Designing a minibinder against calmodulin-2

The target is calmodulin-2 from commelinid plants: MADQLTDEQIAEFKEAFSLFDKDGDGCITTKELGTVMRSLGQNPTEAELQDMINEVDADGNGTIDFPEFLNLMAKKMKDTDSEEELKEAFRVFDKDQNGFISAAELRHVMTNLGEKLTDEEVDEMIREADVDGDGQINYEEFVKVMMAK

The starting design is a minibinder of 92 residues: SEEEERLERQARRFELFLRMYEAAVKEQLEEEVGPRASPEQFRRMVRAQIERLVRILEEFMPEVVRSPLFQERYRRLMEEFEESMRERARRR

Co-folded model of the target and the binder:
């Protein structure tokens, strides 16, 4: 699995891993796994994290070495299709992990684009994404709007 | 033309998504790795996230991402991103 990664990817993963390898012993704690993965653009669910921890920490010692981490990353990246990758990217916006994005926050970002979108275009996009009109946007619907022709 | 107008709308939507994503990723990474990462490491992590999203968007709609309409918008976005990272480094 790790052999499907480029040298550039491995170097990137090593850099992020090393930020959390406090003692320089080549290991991170299982508690840090999610943070390291998020620093590299992955957004595993709590269930996925628990499965990964169970896979590599059979002894319950609470540590993950770099080869184990590489294999977990390679498997995650291989098993995720492009649509799921896009939804994973949107989870960055969903701090409450409730499947919704704040319409007010999106509008604020959109209006700061200056002359790139009109207020009418921004309103239409938010209205299409905010199906219930409650100020919260379902990110599956937002993805569909962003990909519409 | 009608096709050109559609590409422009789609390029604007992708740029918007990238800008929103950049802002959110900066916030998340600042909280999670900001105290640990050097300014250069932080910049590379955020940049890698932006580039990953562009690759995902290209898989879905290569005609939009590869268009000059999008590429010019992306070039400007990345110039602004790089300047923001230099400014952040000066505050540290």
């Amino acid at each position: 699995m790790a052999d499907q990664l480029t040298d550039e990817q491995i170097a990137e993963f090593k850099e992020a891993f090393s930020l959390f390898d406090k003692d320089g012993d080549g290991c991170i704690t299982t508690k840090e796994l999610g943070t390291v993965m998020r620093s590299l653009g992955q957004n595993p669910t709590e269930a996925e994290l628990q499965d990964m921890i169970n896979e590599v920490d059979a002894d319950g010692n609470g540590t993950i070495d770099f080869p184990e981490f590489l294999n977990l990353m390679a498997k995650k990246m291989k098993d995720t299709d492009s649509e799921e990758e896009l939804k994973e990217a949107f989870r960055v916006f969903d701090k409450d992990q409730n499947g919704f994005i704040s319409a007010a926050e999106l509008r604020h970002v959109m209006t700061n684009l200056g002359e790139k979108l009109t207020d009418e275009e921004v309103d239409e996009m938010i209205r299409e994404a905010d199906v219930d009109g409650d100020g919260q946007i379902n990110y599956e619907e937002f993805v569909k709007v962003m990909m519409a022709k | 033309s009608e096709e050109e107008e559609r590409l422009e709308r789609q390029a604007r939507r992708f740029e918007l998504f990238l800008r929103m994503y950049e802002a959110a990723v900066k916030e998340q990474l600042e909280e999670e790795v900001g105290p640990r990462a050097s300014p250069e490491q932080f910049r590379r992590m955020v940049r890698a996230q932006i580039e990953r999203l562009v690759r995902i968007l290209e898989e879905f709609m290569p005609e939009v991402v590869r268009s000059p309409l999008f590429q010019e918008r992306y070039r400007r976005l990345m110039e602004e991103f790089e300047e923001s990272m230099r400014e952040r480094a000066r505050r540290r």

The site spans both lobes of the target. The binder's first helix runs from the C-terminal lobe, around target Phe93, Met110 and Met146, to the N-terminal lobe, around Leu19, Phe20 and Arg38. Its second helix leads back toward target Ser82 and Leu86. All structures and outcomes here come from computational predictions of the interface, not from measurements. Substitutions are always in the binder, and each variant is built on and compared with the best design so far.

Would the R13F+V33Y variant bind the target less well than the starting design? No, it is predicted to bind about as well. In the first helix, Phe13 gives up arginine's hydrogen bonds to the backbone of target Val145 and Ala148 but packs against Phe90, Met125 and Phe142. Tyr33 leaves target Phe20 for Thr35 and a hydrogen bond to Arg38. The pose shifts, and gains may offset losses. Neither substitution is kept.

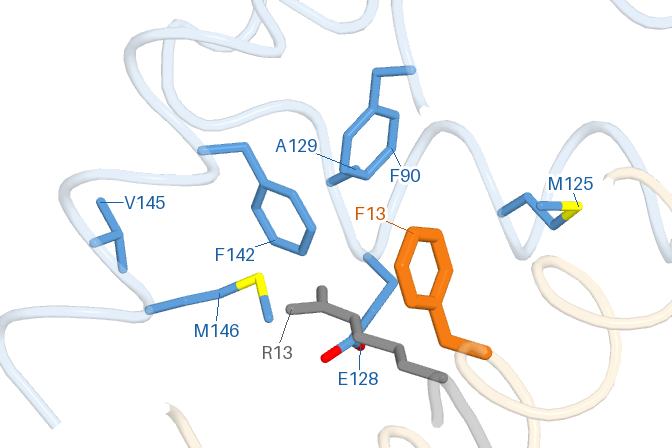
R13F is shown with the old side chain in gray, the new one in orange and target residues, including Phe90, Met125 and Phe142, in blue. In every panel, a dashed line is a polar contact in that particular model; the text goes by what most predictions agree on, which may be fewer bonds.

Does F14W+E27Q+R36L+F60Y confer improved recognition of the target? Yes, predicted recognition improves. The larger Trp14 reaches target Met146 as well as Met147, while Gln27 gives up a salt bridge to Lys95. Leu36 still packs against target Phe20, losing a backbone hydrogen bond but removing a positive charge near Lys22. In the second helix, Tyr60 trades contact with target Leu86 for a hydrogen bond to the Glu83 backbone. No single substitution can take the credit, and all four are carried forward.

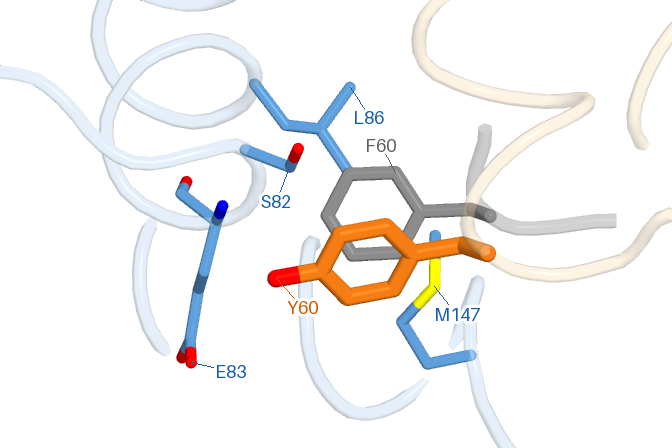
F60Y is shown with target Ser82, Glu83, Leu86 and Met147.

Is binding to the target diminished in the Q28D+L29F+V33T+L36F variant? Yes, predicted binding is greatly diminished. Late in the first helix, Asp28 exchanges packing against target Arg38 and Val92 for a salt bridge to Lys95, and Phe29 moves from Ser39 to Arg38. Thr33 and Phe36 make no steady contact, whereas valine and leucine both touched target Phe20. Uncovering that hydrophobic patch probably contributes, and the variant is dropped.

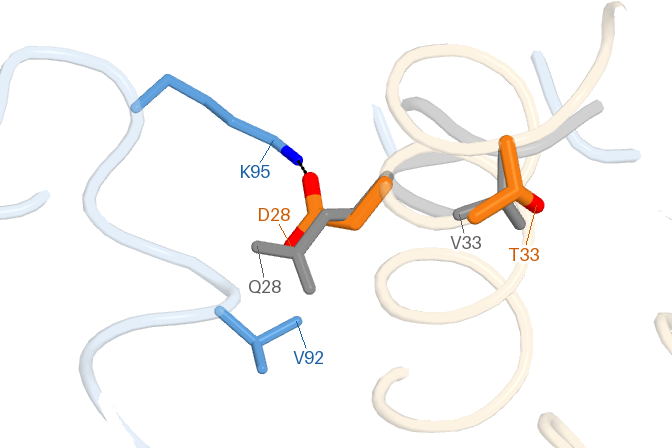
Q28D and V33T are shown with target Val92 and Lys95, the old binder laid onto the new pose.

Does the L36F+I56R variant gain or lose affinity for the target? It loses a great deal of predicted affinity. Phe36 again misses target Phe20, lying against Lys22 instead. In the second helix, Arg56 keeps isoleucine's contact with target Glu85 and adds a salt bridge, but binder Glu59 loses its hydrogen bond to Ser82. The new charge pair apparently cannot make up for the losses, so both substitutions are discarded.

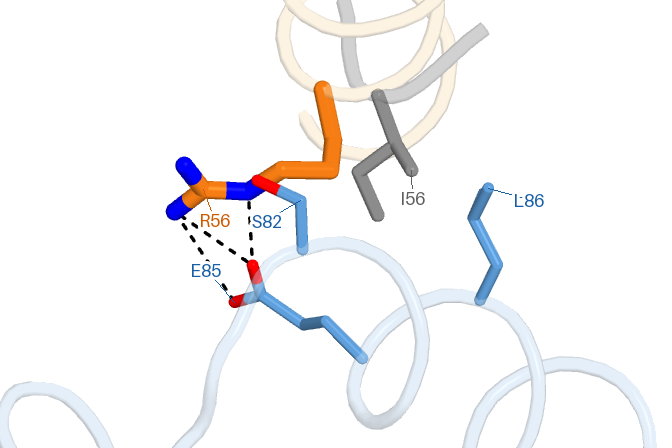
I56R is shown with target Ser82, Glu85 and Leu86.

Would the Y21F+Q27N+L29A+Y60W variant bind less well than the best design so far? Yes, it is expected to bind less well. Phe21 adds target Phe93 to its contacts with Ala89 and Val92, and Asn27, like glutamine, only grazes Lys95. Trp60 keeps tyrosine's neighbors but hydrogen-bonds to target Ser82 instead of the Glu83 backbone. The clearest loss is at Ala29, which seems too short to reach target Ser39. None is kept.

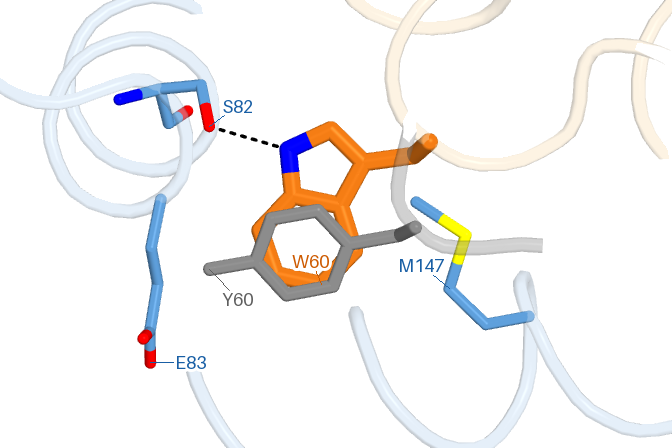
Y60W is shown with target Ser82, Glu83 and Met147.

Does L36R+Q41L confer improved recognition? No, modelled recognition worsens. Arg36 still touches target Phe20 but brings a positive charge back beside Lys22. Early in the second helix, Leu41 rests against target Glu15 but cannot form the hydrogen bond that glutamine made. Either mismatch could explain the decline, and the variant is set aside.

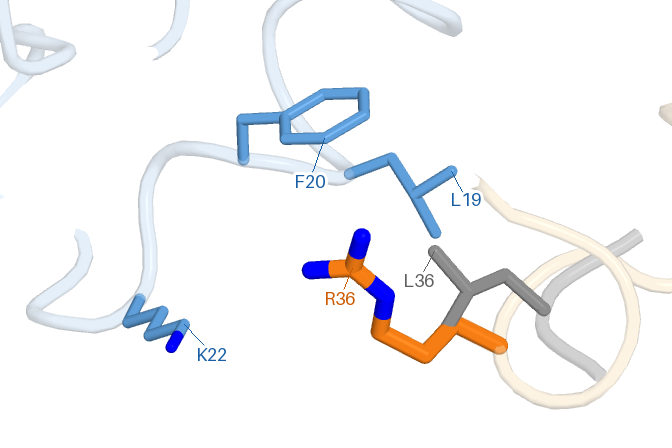
L36R is shown with target Leu19, Phe20 and Lys22.

Is binding diminished in the A24Q+Q28D+A37F+Q49Y variant? Yes, computed binding falls sharply. Gln24 puts a polar group where alanine sat against hydrophobic target Val92 and Phe93, and Asp28 loses Arg38 and nearly loses Val92. In the loop after the first helix, Phe37 packs against target Leu19 and Phe20, which alanine hardly reached. Tyr49, in the second helix, keeps a hydrogen bond to the target Arg38 backbone but leaves Ser39 and Leu40 for Gln42. The blame cannot be apportioned, and all four are dropped.

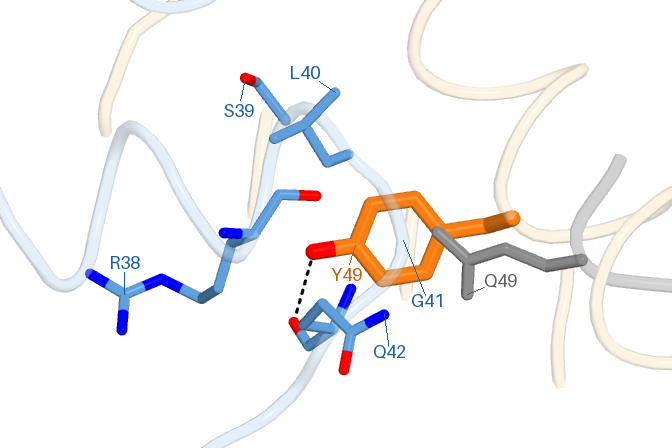
Q49Y is shown with the target stretch from Arg38 to Gln42.

Does the E32L+Q49R variant gain or lose affinity? It gains predicted affinity. Near the end of the first helix, Leu32 gives up a salt bridge to target Arg38 but packs against Thr35, Arg38 and now Ser39. Arg49 loses glutamine's hydrogen bond to the target Arg38 backbone, keeping the one to Ser39 and the packing against Leu40 and Gly41. Nonpolar packing may suit position 32 better than an ion pair, although neither substitution is tested alone. Both are carried forward.

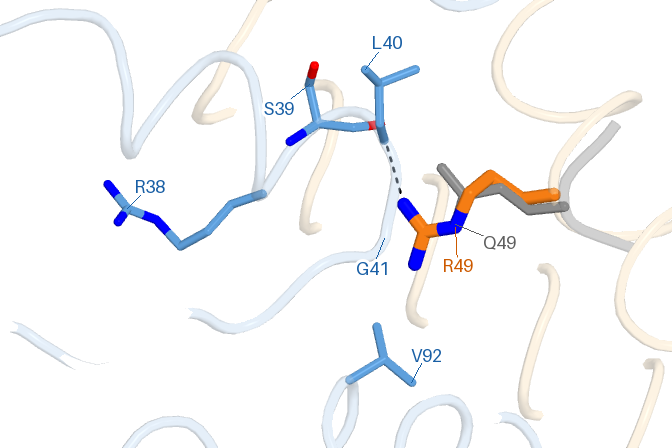
Q49R is shown with target Arg38, Ser39, Leu40 and Gly41.

Would the Q10Y+R12Y+R19E+A37L variant bind less well than the best design so far? Yes, the prediction is much weaker binding. In the first helix, Tyr10 packs against target Ala148, which glutamine only brushed, while Tyr12 loses arginine's faint contact with Glu124. Glu19 adds target Leu113 and a salt bridge to Lys116, and Leu37 touches Leu19 as alanine did. Binder Leu16 and Met20 lose contact with target Glu121 and Leu106, respectively, but the contacts do not readily explain so large a drop. The variant is discarded.

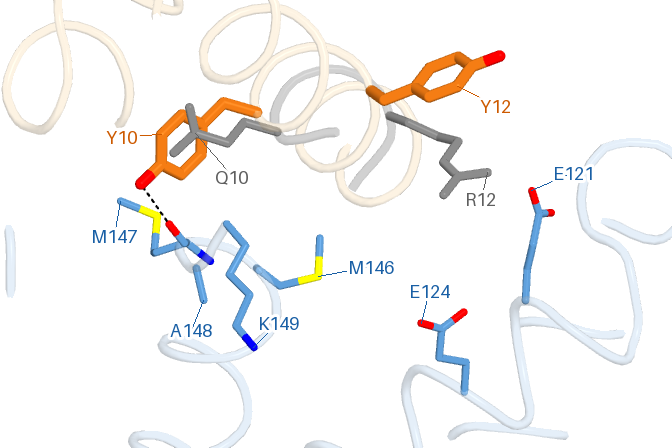
Q10Y and R12Y are shown with target Glu121, Glu124 and Met146 through Lys149.

Does W14L+Q27E confer improved recognition? No, predicted recognition is essentially unaffected. The smaller Leu14 keeps target Met147 but loses tryptophan's packing and backbone hydrogen bond with Met146. Glu27 restores the salt bridge to target Lys95. The two effects may cancel, or both may be small, and the best design so far stands.

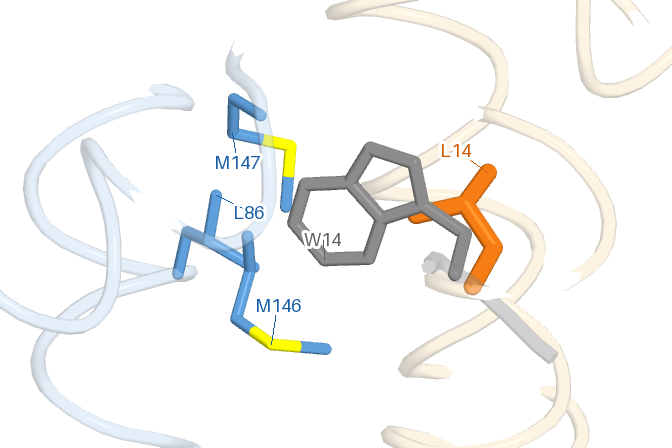
W14L is shown with target Leu86, Met146 and Met147.

Is binding diminished in the A23S+R49S variant? Yes, modelled binding is diminished. In the first helix, polar Ser23 only skims target Leu113, against which alanine packed. Ser49 loses the hydrogen bond to the target Ser39 backbone and the contact with Leu40, and scarcely reaches Gly41. Both substitutions loosen the fit, which probably accounts for the result, and neither is kept.

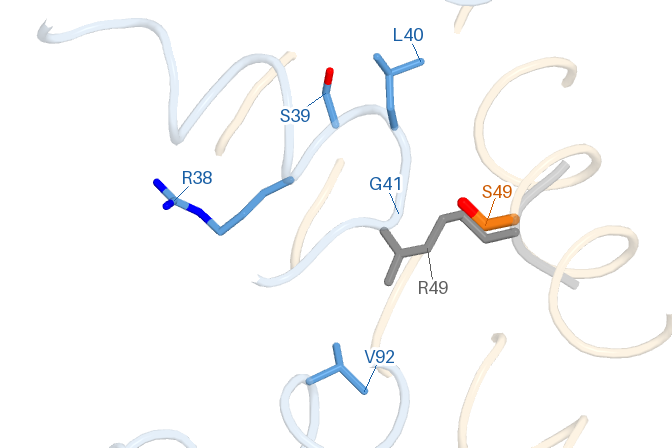
R49S is shown with target Arg38, Ser39, Leu40 and Gly41.

Does the L32M+V33R variant gain or lose affinity? Its predicted affinity drops steeply. Met32 keeps leucine's contacts with target Thr35, Arg38 and Ser39. Arg33, however, abandons target Leu19 and Phe20 without finding another partner, and binder Leu36 loses Phe20 too. This points to the charged side chain at 33 as the likelier cause. The variant is dropped.

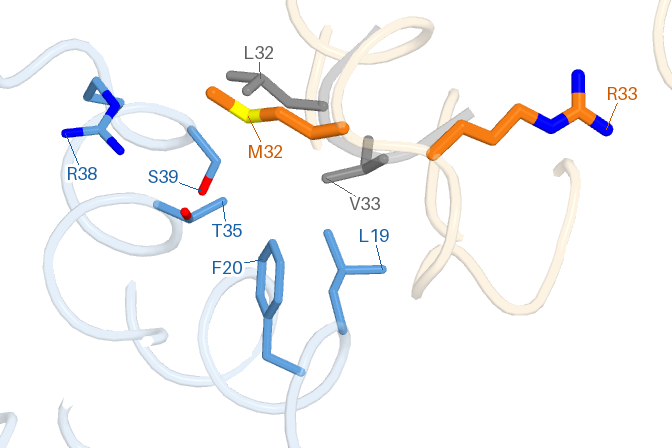
L32M and V33R are shown with target Leu19, Phe20, Thr35, Arg38 and Ser39.

Would the R6A+F17E+I56V+E80R variant bind less well than the best design so far? Yes, it is predicted to bind less well. Ala6 loses both contact and charge repulsion with target Lys149. Glu17 places an acid against target Phe90 and Phe142 and loses Phe93 and Met146, a likely cost in so hydrophobic a pocket. Val56 slips from target Glu85 and Leu86 to Ser82, and Arg80, in the fourth helix, forfeits a salt bridge to Lys116. None is carried forward.

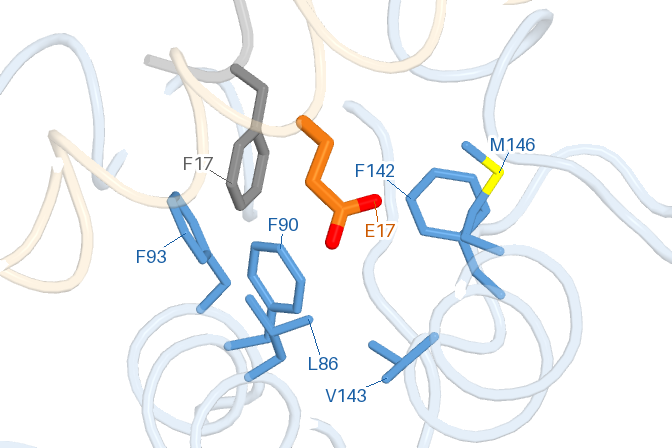
F17E is shown with target Phe90, Phe93, Phe142 and Met146.

Does Q27D+A37H confer improved recognition? No, computed recognition worsens. The short Asp27 forms no salt bridge to target Lys95 and loses even glutamine's glancing contact. His37 makes only marginal contact with target Leu19, where alanine packed, perhaps because a polar ring suits that surface poorly. Both are discarded.

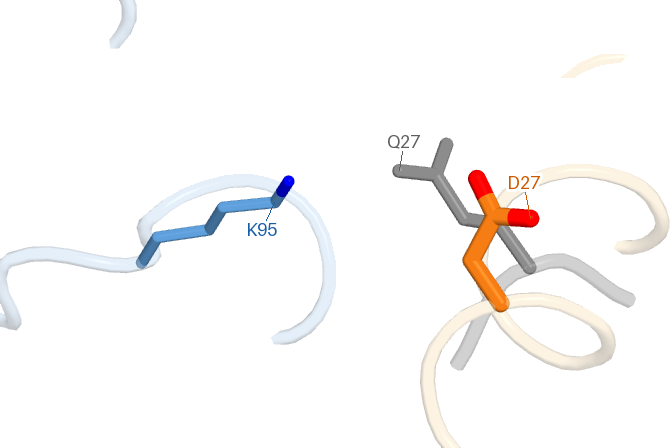
Q27D is shown with target Lys95.

Is binding diminished in the Q27E+Y60L variant? No, predicted binding is enhanced. Glu27 makes no steady target contact this time. Leu60 packs against target Ser82, Glu83, Leu86 and Met147, whereas tyrosine in the best design so far touches only Met147, and binder Leu57 also gains Leu86. A compact aliphatic side chain seems to fit here, making Y60L the likelier source of the gain, though it is not tested alone. Both are kept.

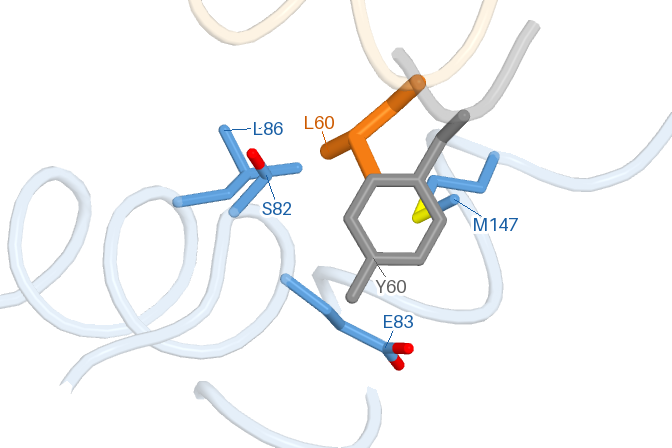
Y60L is shown with target Ser82, Glu83, Leu86 and Met147.

This last variant is the best overall and is predicted to bind far better than the starting design, with a confidently modelled interface. Position 27 has returned to glutamate, so the net substitutions are F14W+E32L+R36L+Q49R+F60L.

The final sequence is: SEEEERLERQARRWELFLRMYEAAVKEQLEELVGPLASPEQFRRMVRARIERLVRILEELMPEVVRSPLFQERYRRLMEEFEESMRERARRR

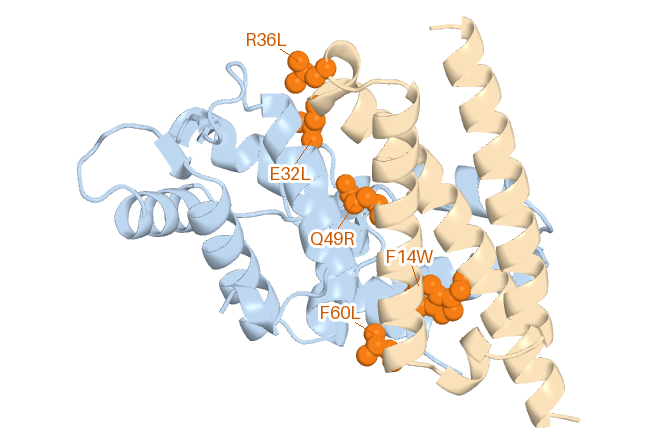
The final complex is shown with the target in pale blue, the binder in pale orange and the side chains that differ from the start as orange spheres.

What does this target want from a binder? The predictions favor hydrophobic packing against both lobes. In the C-terminal lobe, binder Trp14, Leu16, Phe17, Met20, Tyr21 and Ala24 cover the surface around target Phe90, Val92, Phe93, Met110 and Met146, while Ile56, Leu57 and Leu60 gather around Leu86. In the N-terminal lobe, modest nonpolar side chains fare best: binder Leu29 and Leu32 by target Ser39, and Val33, Leu36, Ala37 and Met45 over Leu19 and Phe20. Long polar side chains complete the interface, with binder Arg49 and Arg13 bonding to the target backbone, and Arg12 and Arg44 pairing with target Glu121 and Glu15.

The predictions disfavor variants carrying an acid at binder position 17 or 28, threonine or arginine at 33, phenylalanine or arginine at 36, or much shorter side chains at 29 or 49, although each comes with other substitutions. New salt bridges alone are a poor guide, since several appear in variants predicted to bind far less well.